The surface this nanobody covers is a largely hydrophobic patch of helices, edged by charged side chains and a C-terminal tail. It belongs to an HTH luxR-type domain-containing protein from Corynebacterium.

Target sequence: MSLTFQKPKDDQRPQLTPREREVLLTWLDNPSKAATADLLGVAEDTVRSHISHIRHKYAALGRPARSKAELLIRAIEDGIITAGAR

Starting nanobody: QVQLQESGGGLVQAGGSLRLSCAASAAISDFPFMGWYRQAPGKERAAAAAASNDGDGAAADSVKGRFTISRDNAKNTVYLQMNSLKPEDTAVYYCAALRVGPLFISYWGQGTQVTVSS

In silico complex, binder last:
Amino acid sequence: MSLTFQKPKDDQRPQLTPREREVLLTWLDNPSKAATADLLGVAEDTVRSHISHIRHKYAALGRPARSKAELLIRAIEDGIITAGAR
Amino acid sequence: QVQLQESGGGLVQAGGSLRLSCAASAAISDFPFMGWYRQAPGKERAAAAAASNDGDGAAADSVKGRFTISRDNAKNTVYLQMNSLKPEDTAVYYCAALRVGPLFISYWGQGTQVTVSS
């Protein structure tokens, strides 16, 4: 059974730093930015700033992601998250 | 881990509406996200909508404004309200339970067919 997803072209995907990717994926799996900050050993404002910067990168591409669920969909579309098997 | 069963698919005329349901065998509150994916004939499976455990929902650009996901954690059920259906929405629709972590893990249902005729 194939779980391959269609990806946007390279110029329509944001350039996330390794740290931004780490913050995003951790936040997507946790109930809050505070919980995420605790797991990463940083201040909550650091998590907030990274998420804000990620959102700005998406907005600059004309692909806004204003909510947590929107960011998940963008991450799946862009191959930042790849689906596992069932 | 979790078994998911979709229902509510069928044949509908363009412009019509359908509501898909997804019953889960385990607490959906244990998953950060629940989602709906679809696979049209000859195409790869694509995300259609997702809802966070805290109730925030979103839809992919292709269906934004027409599809609405909701989840009822007490009933262990996820819904997809599909309005203003178009022939290009014809696909098998899959419910998914999603865990984001070191490895992204998704659990899928068997799928329900939606066919939109002109």
């Amino acid at each position: 059974m194939s779980l391959t997803f269609q990806k946007p072209k390279d110029d329509q995907r944001p350039q996330l730093t390794p740290r931004e990717r780490e913050v995003l994926l951790t936040w997507l799996d946790n109930p809050s930015k505070a919980a995420t900050a605790d797991l990463l050993g940083v201040a909550e404002d650091t998590v907030r700033s990274h998420i804000s910067h990620i959102r700005h990168k998406y907005a600059a591409l004309g692909r806004p992601a204003r909510s947590k669920a929107e960011l998940l969909i963008r991450a799946i579309e862009d191959g930042i998250i790849t689906a596992g098997a069932r | 881990q979790v078994q998911l069963q979709e229902s509510g698919g069928g044949l509908v005329q363009a412009g019509g509406s359908l509501r898909l349901s997804c019953a889960a065998s385990a607490a959906i509150s244990d998953f950060p996200f629940m989602g709906w994916y679809r696979q049209a004939p000859g195409k790869e499976r694509a995300a259609a909508a997702a809802a966070s455990n805290d109730g925030d929902g979103a839809a992919a650009d292709s269906v934004k404004g027409r599809f609405t996901i909701s989840r009822d954690n007490a009933k262990n059920t996820v819904y997809l309200q599909m309005n203003s259906l178009k022939p290009e929405d014809t696909a098998v629709y899959y419910c998914a339970a999603l865990r984001v972590g070191p490895l992204f893990i998704s659990y899928w249902g068997q799928g329900t067919q939606v066919t939109v005729s002109s």

Nothing here is measured: all structures and effects on binding are a model's predictions. Residues are numbered sequentially along each chain, not by an antibody scheme.

Initially, the binder's Phe33 rests on target Leu28, Lys68, Ala69 and Leu72, while Val100 and Phe104 in CDR3 meet target Ile81. Each variant is compared with the parent sequence, the best design so far.

Incorporating Gly101Arg and Ser106Thr in CDR3 is predicted to leave affinity about the same, so the parent sequence stays. Arginine reaches target Leu25, Thr26 and Asp29, adding hydrogen bonds, but threonine loses serine's bond to the backbone of target Gly84. Gain and loss may cancel.

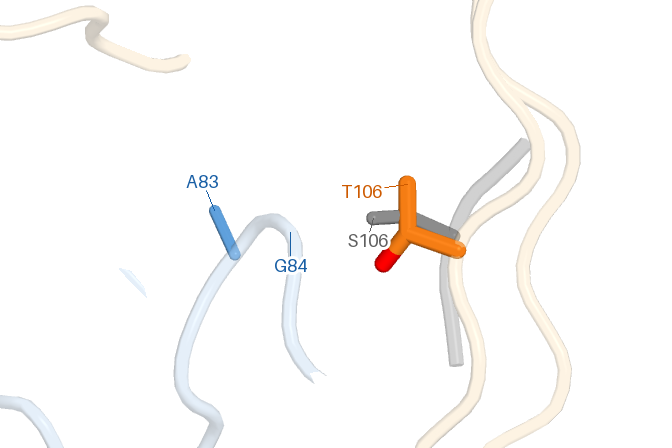
Ser106Thr beside target Ala83 and Gly84, with the old side chain gray, the new one orange and target residues blue. In every panel, a dashed line is a polar contact in that particular model; the text goes by what most predictions agree on, which may be fewer bonds.

As a result of Val100His and Gly101His, predicted affinity decreases. Valine lies against target Leu25, Leu28, Asp29 and Ile81, whereas His100 keeps only the Leu25 packing. Both histidines make backbone hydrogen bonds to target Asp29, but a polar ring probably suits this greasy patch less well.

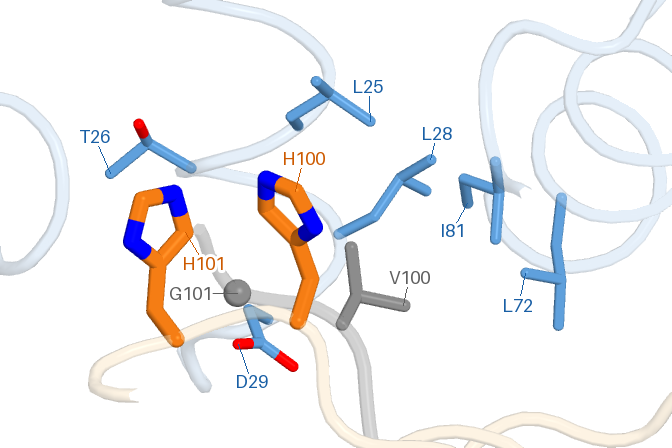
Val100His and Gly101His near target Leu25, Leu28, Asp29 and Ile81.

With Val100Ile and Leu103Val in place, modelled binding is about the same, and neither is kept. Isoleucine preserves valine's contacts except target Leu25, and CDR3 position 103 has no steady contact either way.

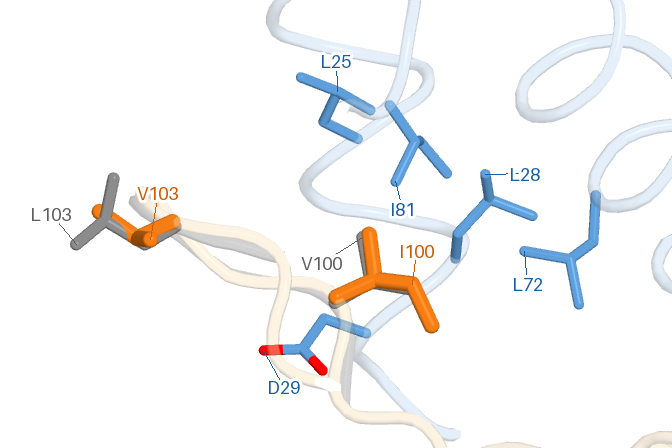
Val100Ile and Leu103Val with target Leu28, Asp29 and Ile81.

Think of Ala58Pro in CDR2 and Phe104Glu in CDR3 as a large predicted downgrade. In the parent sequence, alanine touches target Ala69 and Glu70, and phenylalanine covers target Ile81, Thr82 and Ala83. The variant cannot be placed reliably, so its contacts are unknown. Either a charge on that surface or a constrained CDR2 backbone could be responsible.

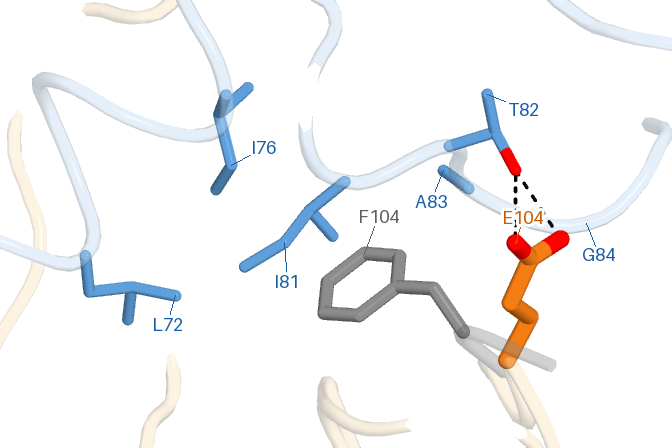
Phe104Glu with target Ile81, Thr82 and Ala83.

Incorporating Pro32Asn in CDR1 and Ala58Gly is expected to boost affinity, and this becomes the parent sequence. Asparagine turns proline's packing against target Asp29 into a hydrogen bond with that residue's backbone. Glycine gives up most of alanine's contact, but neighboring Gly57 gains a backbone bond to target Ser67, perhaps because CDR2 settles more freely. Either substitution could supply the benefit.

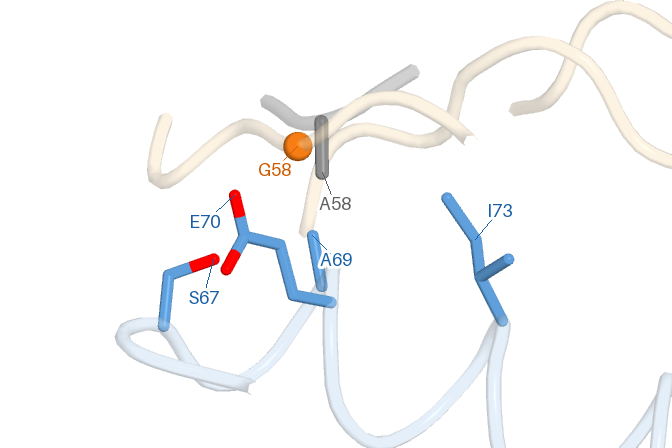
Ala58Gly beside target Ser67, Ala69, Glu70 and Ile73.

As a result of Ala50Leu and Gly58Leu in CDR2, computed affinity falls sharply, and no trustworthy pose emerges. Ala50 already meets target Ile73, and Gly58 skims the same helix, so there is probably no room for two leucines.

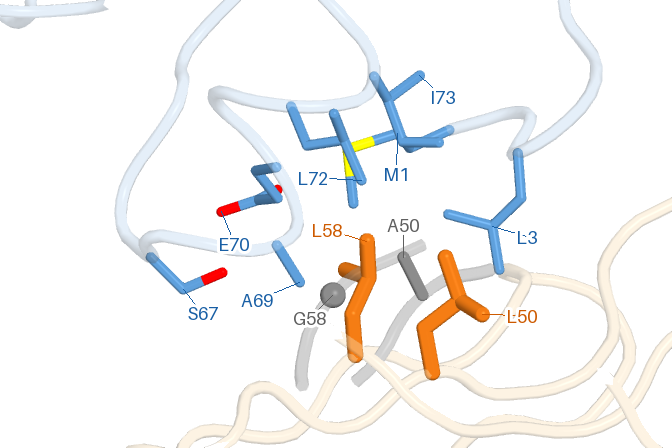
Ala50Leu and Gly58Leu with target Ala69, Glu70 and Ile73.

With Ser52Thr in CDR2 and Val100Ile in place, predicted binding is weaker. Threonine presses on target Lys68 and Ala69, where serine only grazed Ala69. However, the binder's Phe33 loses target Ala69, Gly57 loses its bond to target Ser67, and position 100 loses target Leu28. The added packing may displace more useful contacts.

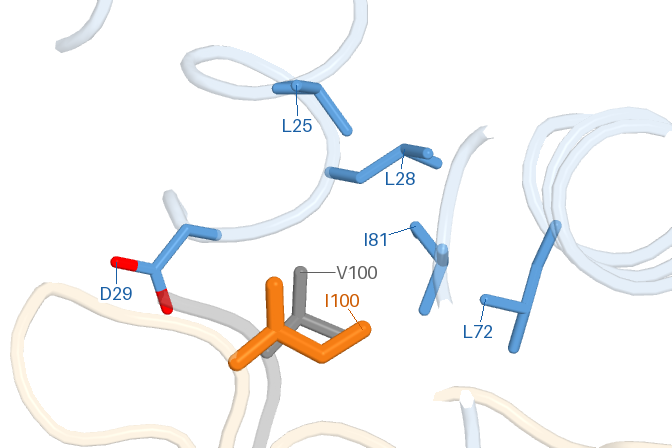
Val100Ile near target Leu25, Leu28 and Asp29.

Think of Gly57Pro in CDR2 and Val100Ile as neutral for modelled binding, leaving the parent sequence unchanged. Proline retains the backbone bond to target Ser67, and isoleucine sits against target Leu28 and Asp29 as valine does.

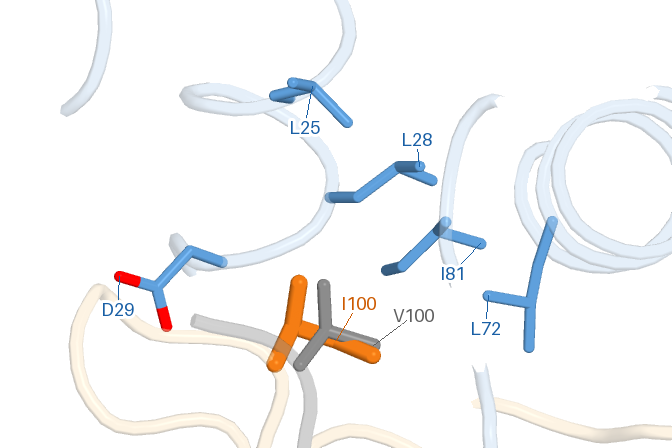
Val100Ile beside target Leu28, Asp29 and Ile81.

Incorporating Val100Ile and Ser106Ala is predicted to raise affinity, and both carry forward. Position 100 keeps the same partners. Position 106 trades serine's bond to target Gly84 for a backbone-to-backbone bond with target Arg86, and the binder's Gly101 gains a backbone bond to target Asp29. CDR3 may now lie better along the tail, though neither substitution is tested alone.

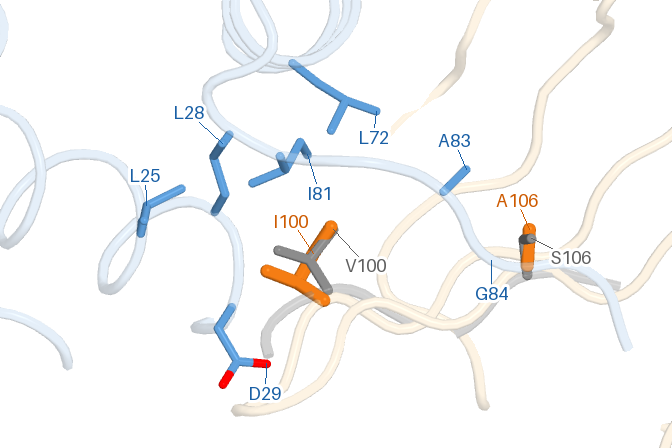
Val100Ile and Ser106Ala with target Leu28, Asp29, Ala83 and Gly84.

As a result of Ile100Met and Ala106Asn, predicted affinity drops. Methionine adds contact with target Ile81, and asparagine bonds to the backbone of target Gly84, but the bond to target Arg86 disappears and the binder's Phe33 loses target Ala69. The longer side chains may disturb the surrounding fit.

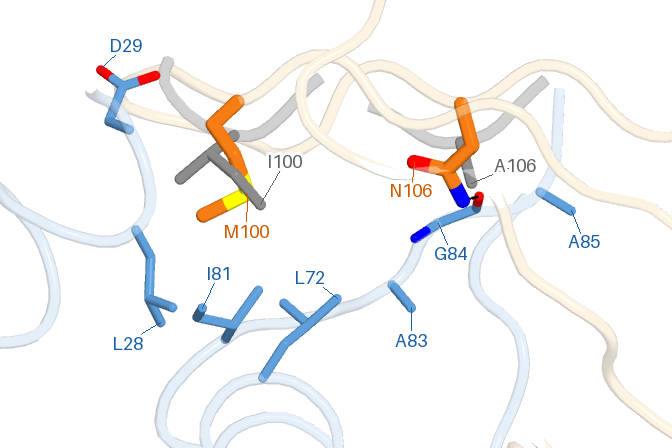
Ile100Met and Ala106Asn with target Leu28, Ile81 and Gly84.

With Ser52Gln and Gly58Ile in place, computed binding is far weaker, and the complex has no dependable arrangement. Both original residues only brush the target around Ala69. Their light contact probably reflects tight clearance, which larger side chains would exceed.

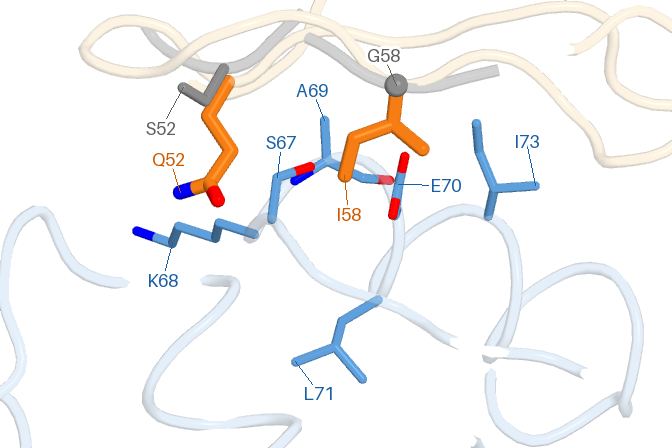
Ser52Gln and Gly58Ile laid onto the earlier design's pose, near target Ser67, Lys68, Ala69 and Glu70.

Think of Gly57Pro and Ile105Thr as a predicted upgrade, giving a new parent sequence. Proline again holds the bond to target Ser67. Threonine in CDR3 gives up isoleucine's packing against target Arg86, yet the binder's Leu103 now touches target Gly84, and Phe104 bonds to that glycine backbone to backbone. A reseated CDR3, a stiffer CDR2 or both could explain the gain.

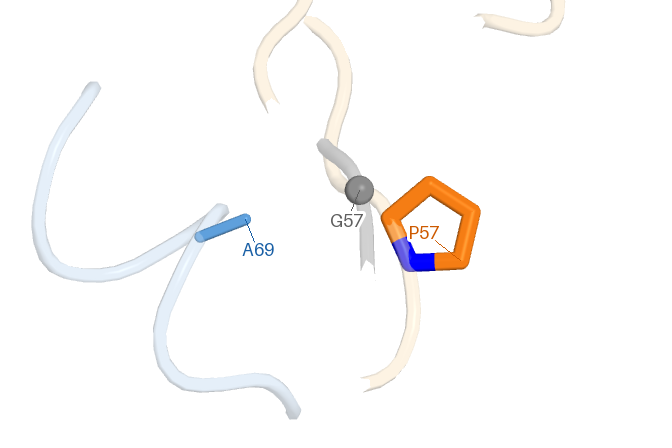
Gly57Pro beside target Ala69.

Incorporating Asp56Glu in CDR2 and Leu98Ala in CDR3 is expected to reduce affinity greatly. Asp56 only grazes target Ser67 and Ala69, as Leu98 does target Leu72, and Ala98 has no steady contact. Glu56 takes over Pro57's bond to target Ser67, while Phe33 loses target Ala69 and Ile100 loses target Ile81. The original residues may help shape their loops.

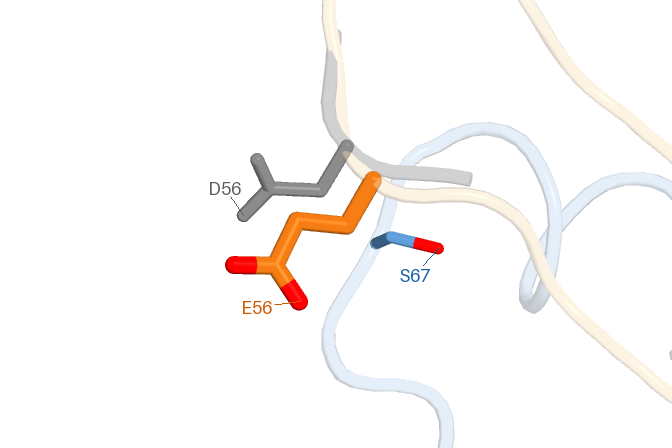
Asp56Glu beside target Ser67.

As a result of Ile100Leu and Leu103Ser, modelled affinity decreases. Leucine keeps target Leu28 and Asp29 but misses Ile81. Serine leaves target Gly84, and the binder's Phe104 loses its backbone bond there, suggesting a looser hold on the tail.

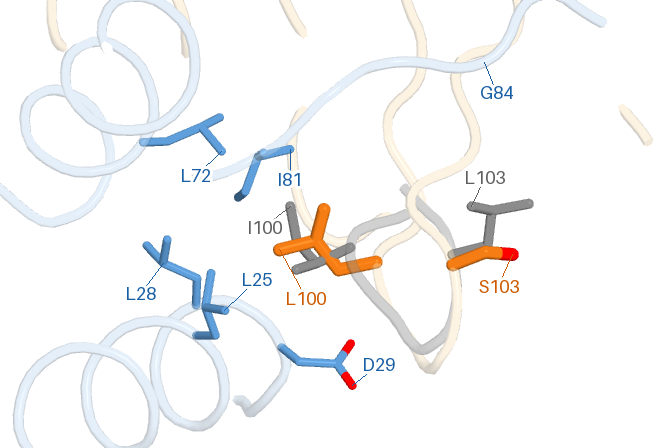
Ile100Leu and Leu103Ser with target Leu28, Ile81 and Gly84.

With Gly101Ser and Phe104His in place, predicted binding is weaker and the pose shifts. Serine adds packing and a hydrogen bond at target Asp29. Histidine, however, keeps only target Ile81, losing Ile76, Thr82, Ala83 and the Gly84 bond. The smaller, more polar ring likely costs more than serine recovers.

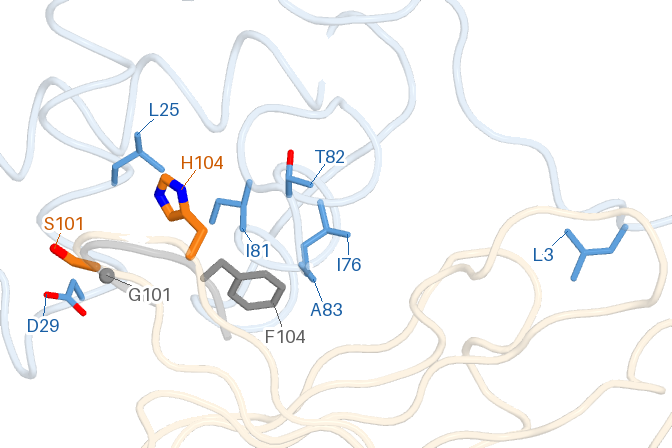
Gly101Ser and Phe104His with target Asp29, Ile76, Ile81 and Ala83.

Think of Gly58Glu and Ile100Leu as a large downgrade to computed binding. The nanobody adopts a different pose, in which glutamate bonds to the backbone of target Ala69 and leucine retains only target Asp29, losing Leu28 and Ile81. A bulky acid near target Glu70 may be hard to accommodate in the original arrangement.

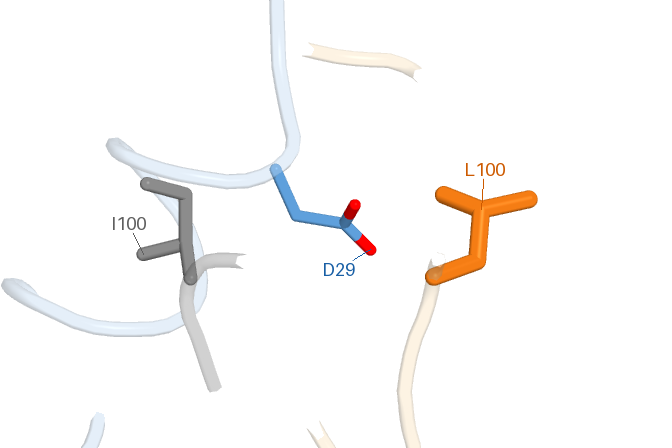
Ile100Leu near target Asp29, with the old binder laid onto the new pose.

The best design carries Pro32Asn, Gly57Pro, Ala58Gly, Val100Ile, Ile105Thr and Ser106Ala. It is predicted to bind far better than the start, with a confidently modelled interface.

Final sequence: QVQLQESGGGLVQAGGSLRLSCAASAAISDFNFMGWYRQAPGKERAAAAAASNDGDPGAADSVKGRFTISRDNAKNTVYLQMNSLKPEDTAVYYCAALRIGPLFTAYWGQGTQVTVSS

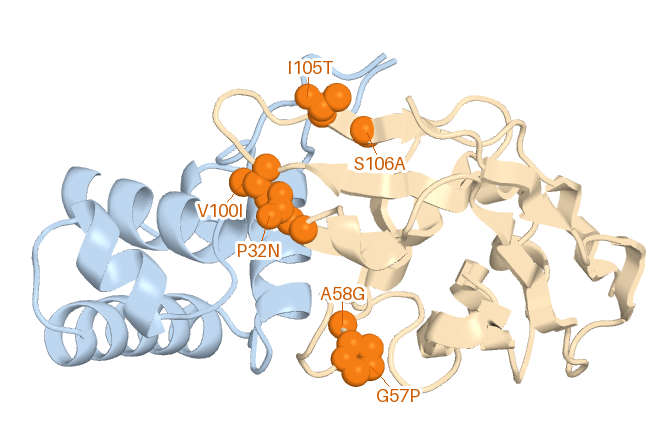
The final complex, with the target pale blue, the binder pale orange and side chains that differ from the start as orange spheres.

The predictions favor a binder with three hydrophobic anchors: Phe33 on target Leu28, Lys68, Ala69 and Leu72; a beta-branched isoleucine or valine at 100 against target Leu28, Asp29 and Ile81; and Phe104 across target Ile76 and the tail. Around them, binder Asn32 and Gly101 hydrogen-bond to target Asp29, and the backbones of Pro57 and Phe104 bond to target Ser67 and Gly84. Framework Asp61 and Lys64, which like Phe33 are never varied, form salt bridges with target Arg74 and Glu70.

They also favor small side chains at binder positions 50, 52, 58 and 106, and retaining Asp56, Leu98 and Leu103. Since the substitutions come in pairs, these preferences are inferences. The clearest things to avoid are added bulk where CDR2 faces the helix and polar replacements at 100 or 104, even when a variant offers new hydrogen bonds.